Sequence Changes in a Nanobody Against a Receiver Domain

The target is a response regulator receiver domain-containing protein from Thalassobaculum, and the binder is a nanobody. Residues are numbered sequentially along each chain as shown.

Target sequence: MTKICLVEDDPDLRENLAVVLGRADYDVRTASNGVHAIPMLLDWRPDMVVCDMLMPDGEGFEVLRSVQSTLPDTSFVMMSGAIGEVADVLEAARLLGADAILRKPFTPDELLETLARLRNQARTAVNVSAT

Starting nanobody sequence: QVKLEESGGGSVQAGGSLRLSCAASGHGENFLYMGWFRQVPGKEREGVARIEPDDGPIWYADSVRDRFTISQDNAKNTVYLQMNSLKLEDTAIYYCTLLERPDNSPNVFDMVWGQGTQVTVSS

The predicted pose of the binder on its target:
Amino acid sequence: MTKICLVEDDPDLRENLAVVLGRADYDVRTASNGVHAIPMLLDWRPDMVVCDMLMPDGEGFEVLRSVQSTLPDTSFVMMSGAIGEVADVLEAARLLGADAILRKPFTPDELLETLARLRNQARTAVNVSAT
Amino acid sequence: QVKLEESGGGSVQAGGSLRLSCAASGHGENFLYMGWFRQVPGKEREGVARIEPDDGPIWYADSVRDRFTISQDNAKNTVYLQMNSLKLEDTAIYYCTLLERPDNSPNVFDMVWGQGTQVTVSS
């Protein structure tokens, strides 16, 4: 079961997304901020992180930096805000990297299709290295 | 499905030069840029350079500006990174990347990554 850490400070959105992911048979753990997310990442070592980059005080970037430095096999999905804020998240992706970006509002299908593509890429990479 | 293949990495003495290449295949119509990242294991990734298609804007990290040059050929399937005056701190795994929008997904941007190529600079 693919493990996902969902980092989102809006409690209603966090709960709704956790339901969507759970119904798609992901093993989901949530955090409402970077302070709680980072220890969970280090201990639980998820396969994917879905993180809201609009959290205050740059907490989304702190989560991203932690994943990059300590979890090299973990895929990172950025969630961005409305159209006017897309440039800031694209700038972050350009500077720090990511595996995908979801611009709010996005549909459950857009989220699940993105995660399925990333999961399939990870499975292919593992099979190649098994020779 | 877009696939990226990097080449041109290797070992070089400080002050030397290398040229990285990245060929894209299976490309979609909606890509926004191609570029390069680098990473030392255990450290955060660093964007190095990017170029937008069709002679669009170029960007460089401050740490490599004036030493590295990104370019693309007329077919726009391949980007190059010319790395001159290499320093010990340029030692890293270099990844080619491509940012695209998948079909039927106005809210989704995928970042495609190559496998990475090692660049090692020695004294």
């Amino acid at each position: 079961m693919t493990k996902i850490c969902l980092v989102e400070d809006d409690p209603d959105l966090r709960e709704n997304l956790a339901v969507v992911l759970g119904r798609a048979d992901y093993d989901v753990r949530t955090a409402s901020n970077g302070v709680h997310a980072i220890p969970m990442l280090l201990d639980w070592r998820p396969d994917m992180v879905v993180c809201d980059m609009l959290m205050p005080d740059g907490e989304g970037f702190e989560v991203l930096r932690s994943v990059q430095s300590t979890l090299p096999d973990t895929s990172f999905v950025m969630m961005s805000g409305a159209i006017g804020e897309v440039a800031d998240v694209l700038e972050a992706a350009r500077l720090l990297g990511a595996d995908a970006i979801l611009r709010k509002p996005f549909t459950p299908d857009e989220l699940l299709e993105t995660l399925a593509r990333l999961r399939n890429q990870a499975r292919t990479a593992v099979n190649v290295s098994a020779t | 499905q877009v696939k990226l293949e990097e080449s041109g990495g290797g070992s070089v003495q400080a002050g030397g030069s290398l040229r990285l290449s990245c060929a894209a295949s299976g490309h979609g119509e909606n890509f926004l840029y191609m570029g390069w990242f680098r990473q030392v294991p255990g450290k955060e990734r660093e964007g190095v350079a990017r170029i937008e298609p069709d002679d669009g804007p170029i960007w460089y990290a401050d740490s490599v500006r004036d030493r590295f040059t990104i370019s693309q050929d007329n077919a726009k399937n391949t980007v190059y990174l010319q790395m001159n005056s290499l320093k010990l701190e340029d030692t890293a795994i270099y990844y080619c990347t491509l940012l695209e929008r998948p079909d039927n997904s106005p809210n989704v941007f995928d970042m495609v990554w190559g496998q990475g190529t090692q660049v090692t600079v020695s004294s």

All structures and binding effects described here are computed predictions, not laboratory findings.

1. The first mutant carries R50H, in CDR2, and its parent sequence is the starting nanobody. In the parent sequence, R50 rests against R94 on a target helix, so two positive charges sit close together. It is R50H whose consequences for binding are reported here: predicted binding improves by a large margin. H50 still lies against R94, and nearby Y33 of the binder now touches target A93 and hydrogen-bonds to the backbone of R94, while M111 gives up its contact with G97. A likely reason is reduced charge repulsion, since histidine is smaller than arginine and usually carries less positive charge. H50 is carried forward into the parent sequence.

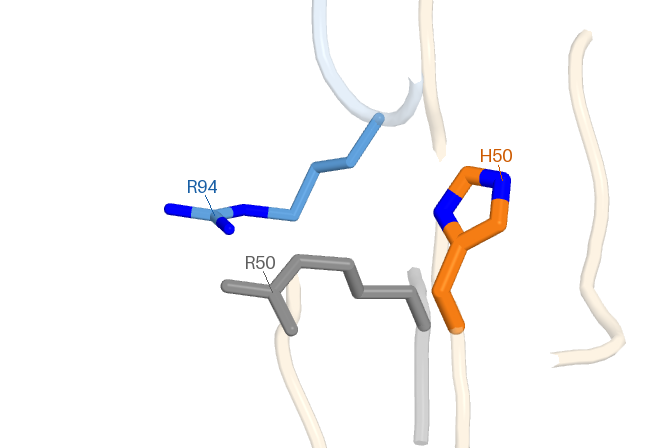
Close-up of R50H beside target residue R94, with the old side chain in gray, the new one in orange and the target residue in blue. Dashes in these pictures mark polar contacts in a single prediction; the text follows the consensus of the predictions, so the two can differ.

2. The next mutant joins a CDR2 mutation to a CDR3 mutation, E52F/S105N. In the parent sequence, E52 makes only light contact with target L90, and S105 hydrogen-bonds to target E110. Under E52F/S105N, binding to the target is predicted to be far worse. F52 still makes only light contact, now with L90 and R94, while N105 keeps the hydrogen bond to E110 and also rests against it. Elsewhere, R45 gains a salt bridge with target D99, but Y33 leaves A93 and W113 loses its hydrogen bond to the backbone of A98. Those two losses may contribute, though they hardly account for so large a drop, and the pair cannot be separated here. The parent sequence stays as it was.

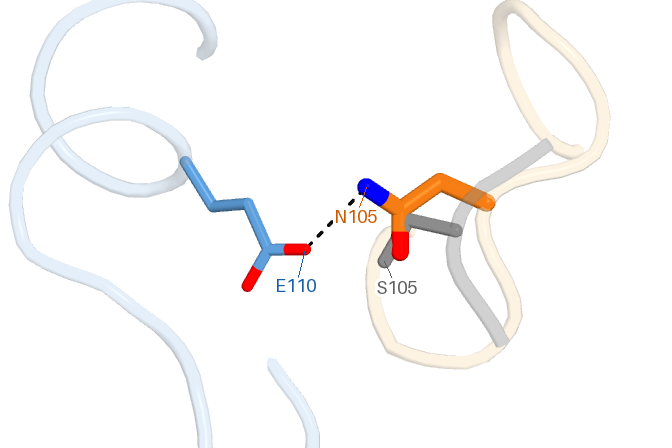
Close-up of S105N with target residue E110.

3. This mutant changes CDR2 alone, with E52M. E52 has the same light contact with target L90 as before. Binding-wise, the E52M variant is predicted to be strongly impaired. M52 actually lies more firmly against L90, as a longer nonpolar side chain might. At the same time, binder F37 loses its contact with L96, and W113 again loses its hydrogen bond to the backbone of A98. The local gain is evidently not enough, and the contacts explain the size of the loss only in part. E52 remains in the parent sequence.

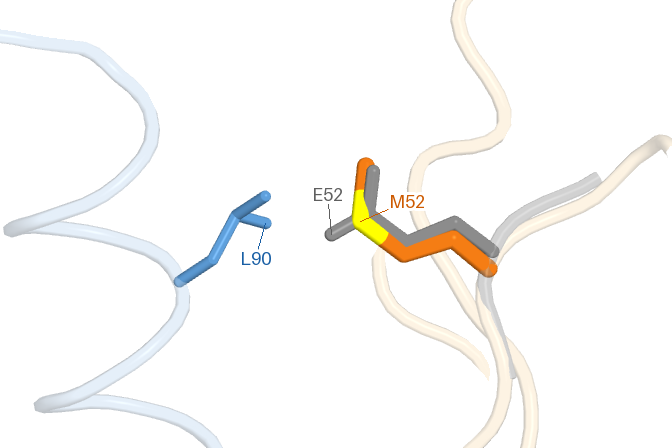
Close-up of E52M with target residue L90.

4. Two CDR3 positions change together in D103F/P106H. In the parent sequence, D103 sits near target E113, a pairing of like charges, and the backbone of P106 hydrogen-bonds to target R103. With the parent sequence as the baseline, D103F/P106H is predicted to lower affinity for the target. F103 finds no steady partner on the target, and H106 keeps the backbone hydrogen bond to R103. Binder S105 loses its hydrogen bond to E110. Removing the negative charge beside E113 brings no visible benefit, perhaps because the large nonpolar ring that replaces it has nothing to rest against. Neither mutation is kept.

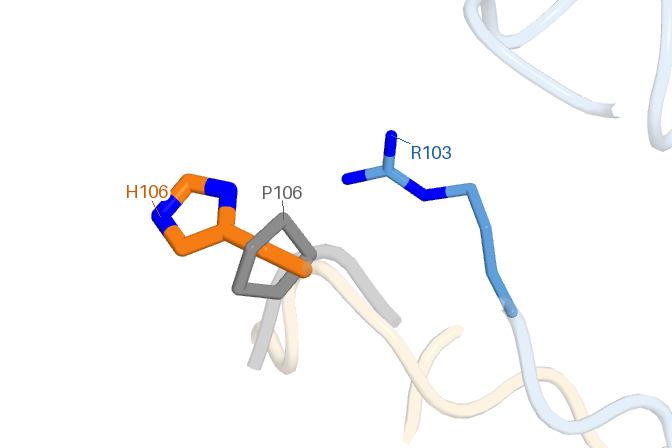
Close-up of P106H with target residue R103.

5. The next mutant, P102N/F109V, also lies in CDR3. P102 rests against target R117. F109 sits against V89 and I101, and its backbone pairs with that of I101 through a hydrogen bond. Assuming the binder acquires P102N/F109V, the complex with the target is expected to be much less stable. The model does not place either new side chain reliably, so no replacement contacts can be described. One plausible factor is size: valine is smaller than phenylalanine and offers less nonpolar surface to V89 and I101. The share due to P102N is unknown, and the parent sequence is unchanged.

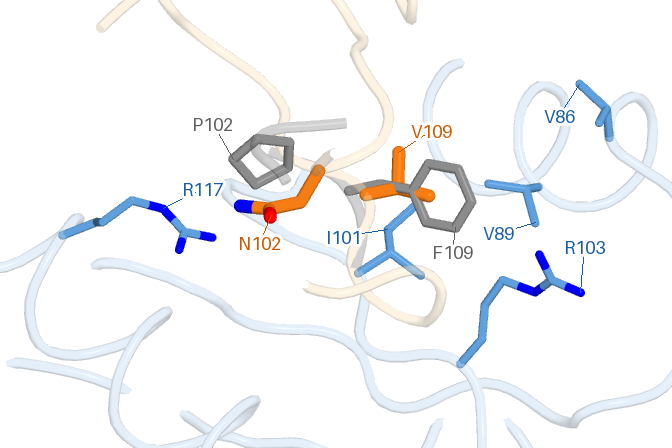
Close-up of F109V and P102N with target residues V86, V89, I101, R103 and R117.

6. Here the mutations are S105E/V108F, again in CDR3. S105 hydrogen-bonds to target E110, and V108 lies against L102 and E110. The S105E/V108F form of the binder is predicted to grip the target far less tightly. Neither new side chain has a dependable position in the model, so its contacts cannot be read. The likeliest problem is charge, because E105 would bring a negative side chain towards the negative E110. The larger ring of F108 may matter too, but this mutant cannot divide the effect. S105 and V108 stay.

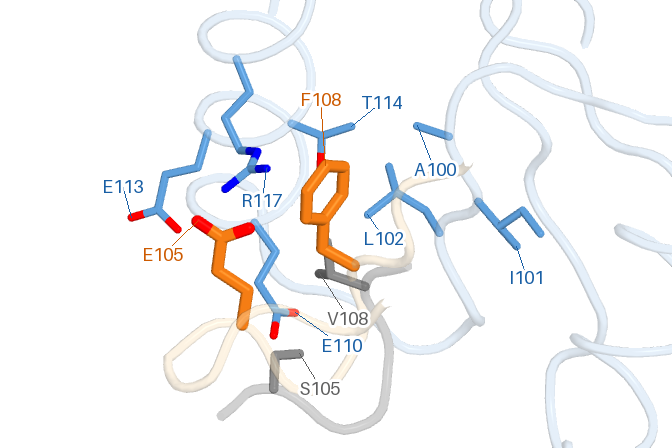
Close-up of V108F and S105E with target residues A100, I101, L102, E110, E113, T114 and R117.

7. This mutant places two tryptophans side by side in CDR3, F109W/D110W. F109 touches V89 and I101 and pairs with the backbone of I101, while D110 forms a salt bridge with target R117. It is F109W/D110W whose consequences for binding are reported here: binding is predicted to worsen. W109 keeps all of those contacts and adds R103. W110 exchanges the salt bridge for a hydrogen bond to T114 and contact with T114 and R117. However, P102 leaves R117, S105 loses its hydrogen bond to E110, and D103 no longer sits near E113. Two such bulky side chains may disturb the rest of the loop, although which one matters more is not known. The parent sequence keeps F109 and D110.

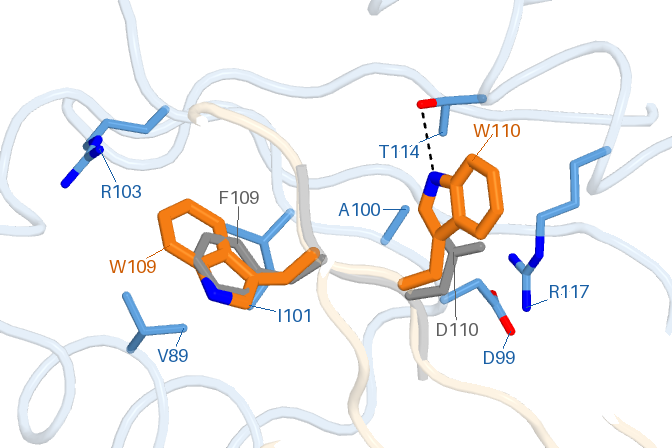
Close-up of F109W and D110W with target residues V89, D99, A100, I101, R103, T114 and R117.

8. W59Y/P102L pairs a CDR2 mutation with one in CDR3. In the parent sequence, W59 covers target R94 and L95, and P102 rests against R117. Under W59Y/P102L, binding to the target is predicted to be far worse. Y59 keeps L95 but loses R94, and L102 touches R117 only lightly. M111 gains contact with G97, while S105 loses its hydrogen bond to E110 and D103 moves away from E113. Tyrosine's smaller aromatic surface may cover this patch less well, though P102L could share the blame. Both mutations are dropped.

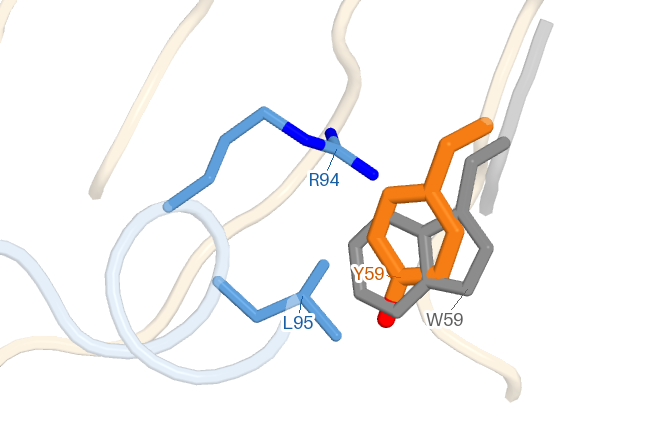
Close-up of W59Y with target residues R94 and L95.

9. Next comes N107S/D110N in CDR3. N107 pairs backbone to backbone with target R103, rests against it, and uses its side chain to hydrogen-bond to the backbone of P105. D110 holds its salt bridge with R117. Binding-wise, the N107S/D110N variant is predicted to be severely impaired. S107 keeps both hydrogen bonds and shifts its side-chain contact from R103 to F106. N110 has only light contact with D99, A100 and R117. Also lost are the hydrogen bond from W113 to the backbone of A98 and the closeness of D103 to E113. Asparagine is neutral and cannot form a salt bridge with R117, which may explain part of the result. The parent sequence is retained.

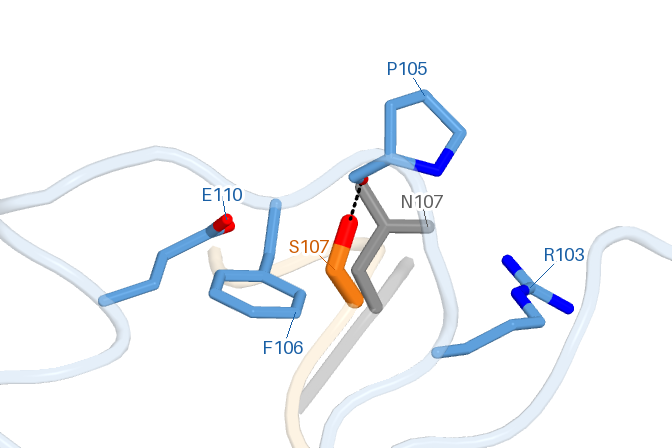
Close-up of N107S with target residues R103, P105, F106 and E110.

10. Y33F/D110L combines mutations in CDR1 and CDR3. Y33 lies against target L90, A93 and R94 and hydrogen-bonds to the backbone of A93 and R94, and D110 forms its salt bridge with R117. With the parent sequence as the baseline, Y33F/D110L is predicted to raise affinity for the target. F33 keeps all three side-chain contacts but, without the hydroxyl, loses both hydrogen bonds. L110 replaces the salt bridge with nonpolar contact along R117. R45 gains contact with G97 and a salt bridge with D99, and N107 gains a hydrogen bond to E110, while M111 and W113 lose contacts with A98. The new contacts made by R45 and N107 may help offset the polar losses, but the two mutations cannot be ranked. Both F33 and L110 enter the parent sequence.

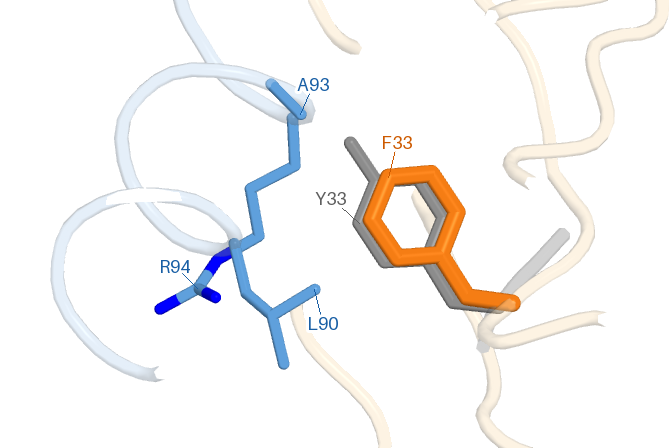
Close-up of Y33F with target residues L90, A93 and R94.

11. The CDR3 mutant V108A/M111L follows. V108 lies against target L102 and E110. M111 touches A93 and D99, and its backbone pairs with that of D99. Assuming the binder acquires V108A/M111L, the complex with the target is expected to be much less stable. A108 makes only light contact with I101, L102 and T114. L111 keeps the backbone pairing and D99, gains G97 and A98, and loses A93. Further away, L32 moves from L90 to V86, L99 reaches L90 and E100 forms a salt bridge with R117, but F33 loses R94 and F37 loses L95. Alanine's small side chain probably leaves too little nonpolar contact at position 108, though M111L may also contribute. V108 and M111 remain.

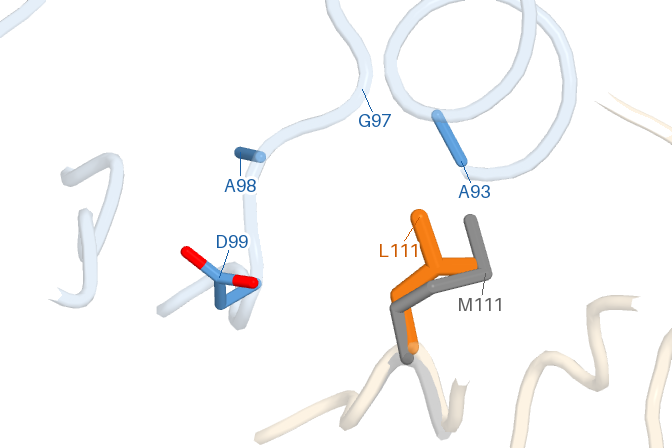
Close-up of M111L with target residues A93, G97, A98 and D99.

12. R101Q/V108I changes CDR3 at one position with no steady target contact, R101, and at one that lies against target L102 and E110, V108. The R101Q/V108I form of the binder is predicted to grip the target more tightly. Q101 still has no steady contact. I108 rests against E110 and E113 instead of L102 and E110. S105 moves its hydrogen bond from E110 to E113, and N107 gains one to R103. Isoleucine is slightly larger than valine, which may help it cover this surface, but the contribution of R101Q cannot be read from the contacts. Q101 and I108 are both carried forward.

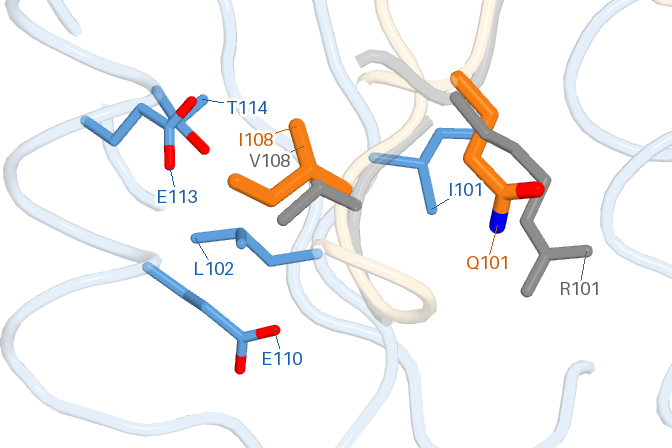
Close-up of V108I and R101Q with target residues I101, L102, E110, E113 and T114.

13. F109L is a lone mutation in CDR3. In the parent sequence, F109 rests against target V89, and its backbone pairs with that of I101. It is F109L whose consequences for binding are reported here: predicted binding worsens greatly. L109 keeps the backbone pairing and touches I101, but loses V89. F37 loses L95, R45 loses G97 and N107 loses its hydrogen bond to R103, while Q115 gains contact with V128. Because nothing else changes in the sequence, the loss belongs to this mutation. Leucine lacks the broad aromatic ring that reaches V89, a likely cause. F109 stays.

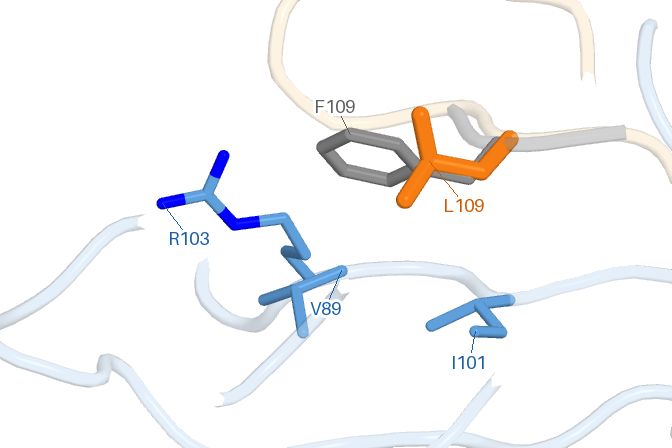
Close-up of F109L with target residues V89, I101 and R103.

14. The mutant L32F/M111K spans CDR1 and CDR3. L32 lies against target L90, and M111 touches A93 and D99 while pairing with the backbone of D99. Under L32F/M111K, binding to the target is predicted to be far worse. The whole binder shifts in the model. F32 has no steady contact, and K111 keeps D99 and the backbone pairing but not A93. F33 also loses A93, and F37 loses R94 and L95. A charged lysine is probably a poor substitute for methionine beside nonpolar A93, though the part played by L32F is unresolved. The parent sequence is unchanged.

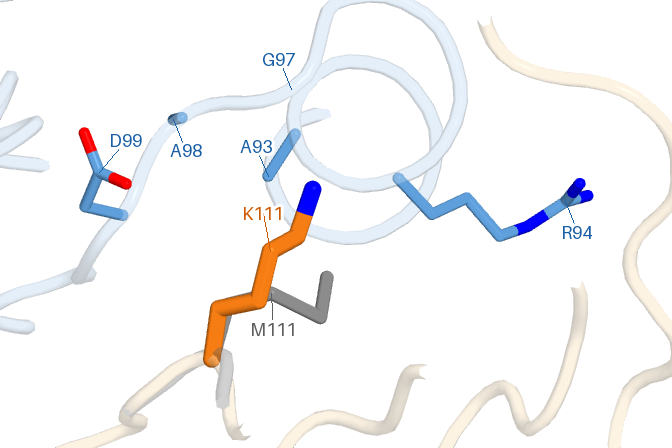
Close-up of M111K with target residues A93, R94, G97, A98 and D99.

15. L32Y/L99I again combines CDR1 and CDR3. L32 rests against target L90, and L99 against A93. Binding-wise, the L32Y/L99I variant is predicted to be strongly impaired. Yet Y32 keeps L90, I99 touches both L90 and A93, and the backbone of N107 gains a hydrogen bond to E110. The only listed loss is F33's contact with A93. The contacts therefore do not explain so large a decline, and neither mutation can be singled out. L32 and L99 are retained.

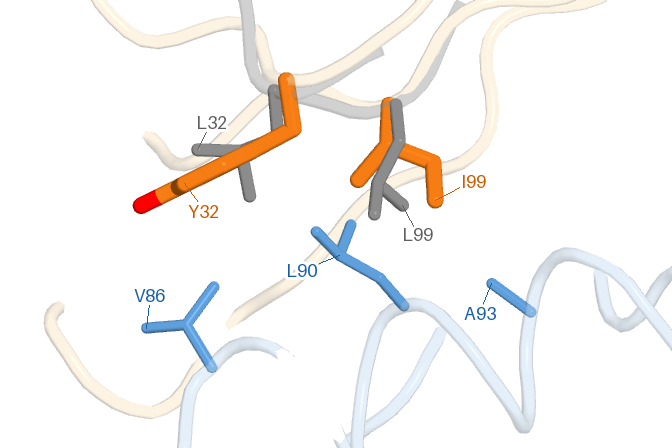
Close-up of L99I and L32Y with target residues V86, L90 and A93.

16. N107S now appears alone in CDR3. N107 pairs with the backbone of target R103, hydrogen-bonds to R103, E110 and the backbone of P105, and rests against R103 and E110. With the parent sequence as the baseline, N107S is predicted to keep affinity for the target about level. S107 keeps the backbone pairing, hydrogen-bonds to the backbone of R103 and P105, and touches F106, but gives up E110. S105 moves its hydrogen bond from E113 to E110, and D103 gains a salt bridge with R117 while sitting near E113. Serine is small and polar, so it can preserve some of asparagine's hydrogen bonding, and the new contacts may balance the lost ones. With no predicted gain, N107 stays.

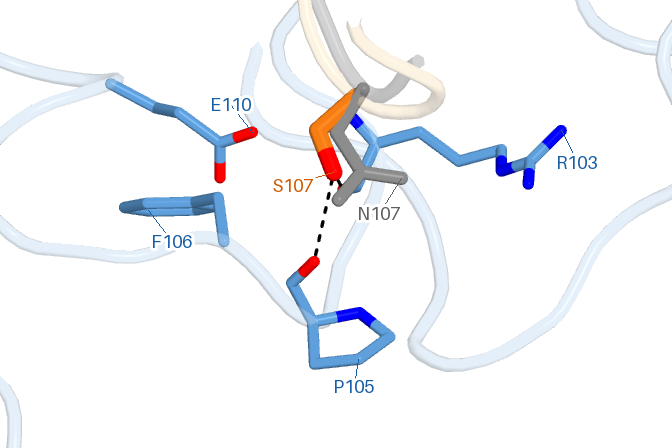
Close-up of N107S with target residues R103, P105, F106 and E110.

The best design overall is the parent sequence that emerged from mutant 12. It carries Y33F, R50H, R101Q, V108I and D110L, and is predicted to bind far better than the starting nanobody.

Final nanobody sequence: QVKLEESGGGSVQAGGSLRLSCAASGHGENFLFMGWFRQVPGKEREGVAHIEPDDGPIWYADSVRDRFTISQDNAKNTVYLQMNSLKLEDTAIYYCTLLEQPDNSPNIFLMVWGQGTQVTVSS

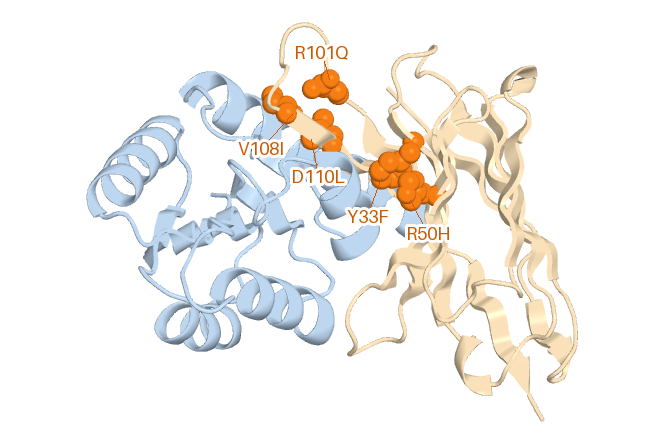
The whole final complex, with the target in pale blue, the binder in pale orange and the side chains that differ from the start as orange spheres.

What does this target want from a binder? Along its helix at V89, L90, A93 and R94, the predictions favor nonpolar and aromatic side chains: F33, L32, L99, W59 and F109. F109 has the clearest support, since leucine alone is costly there, and valine and tryptophan also fare worse in paired mutants. Beside R94, the smaller, less charged H50 is favored over arginine. E52 is best left alone despite its slight contact, because E52M alone is sharply unfavorable.

The target strand from D99 to R103 calls for the backbone pairings of N107, F109 and M111. Position 107 needs a small polar side chain, and asparagine and serine are predicted to serve about equally in the later parent sequence. M111 is preferred to leucine or lysine, though both were tested only in pairs.

Near E110 and E113, the predictions favor a medium-sized nonpolar side chain at 108, with isoleucine in the best design, and a small neutral one at 105. A negative charge at 105 is a reasonable thing to avoid, although S105E was never tested alone. Around R117, P102 and L110 are favored. The success of L110 shows that a salt bridge is not essential there, but its benefit cannot be separated from that of F33. The framework residues F37, Q39, E44, R45 and W113 also touch the target and were never varied, so keeping them is the cautious choice.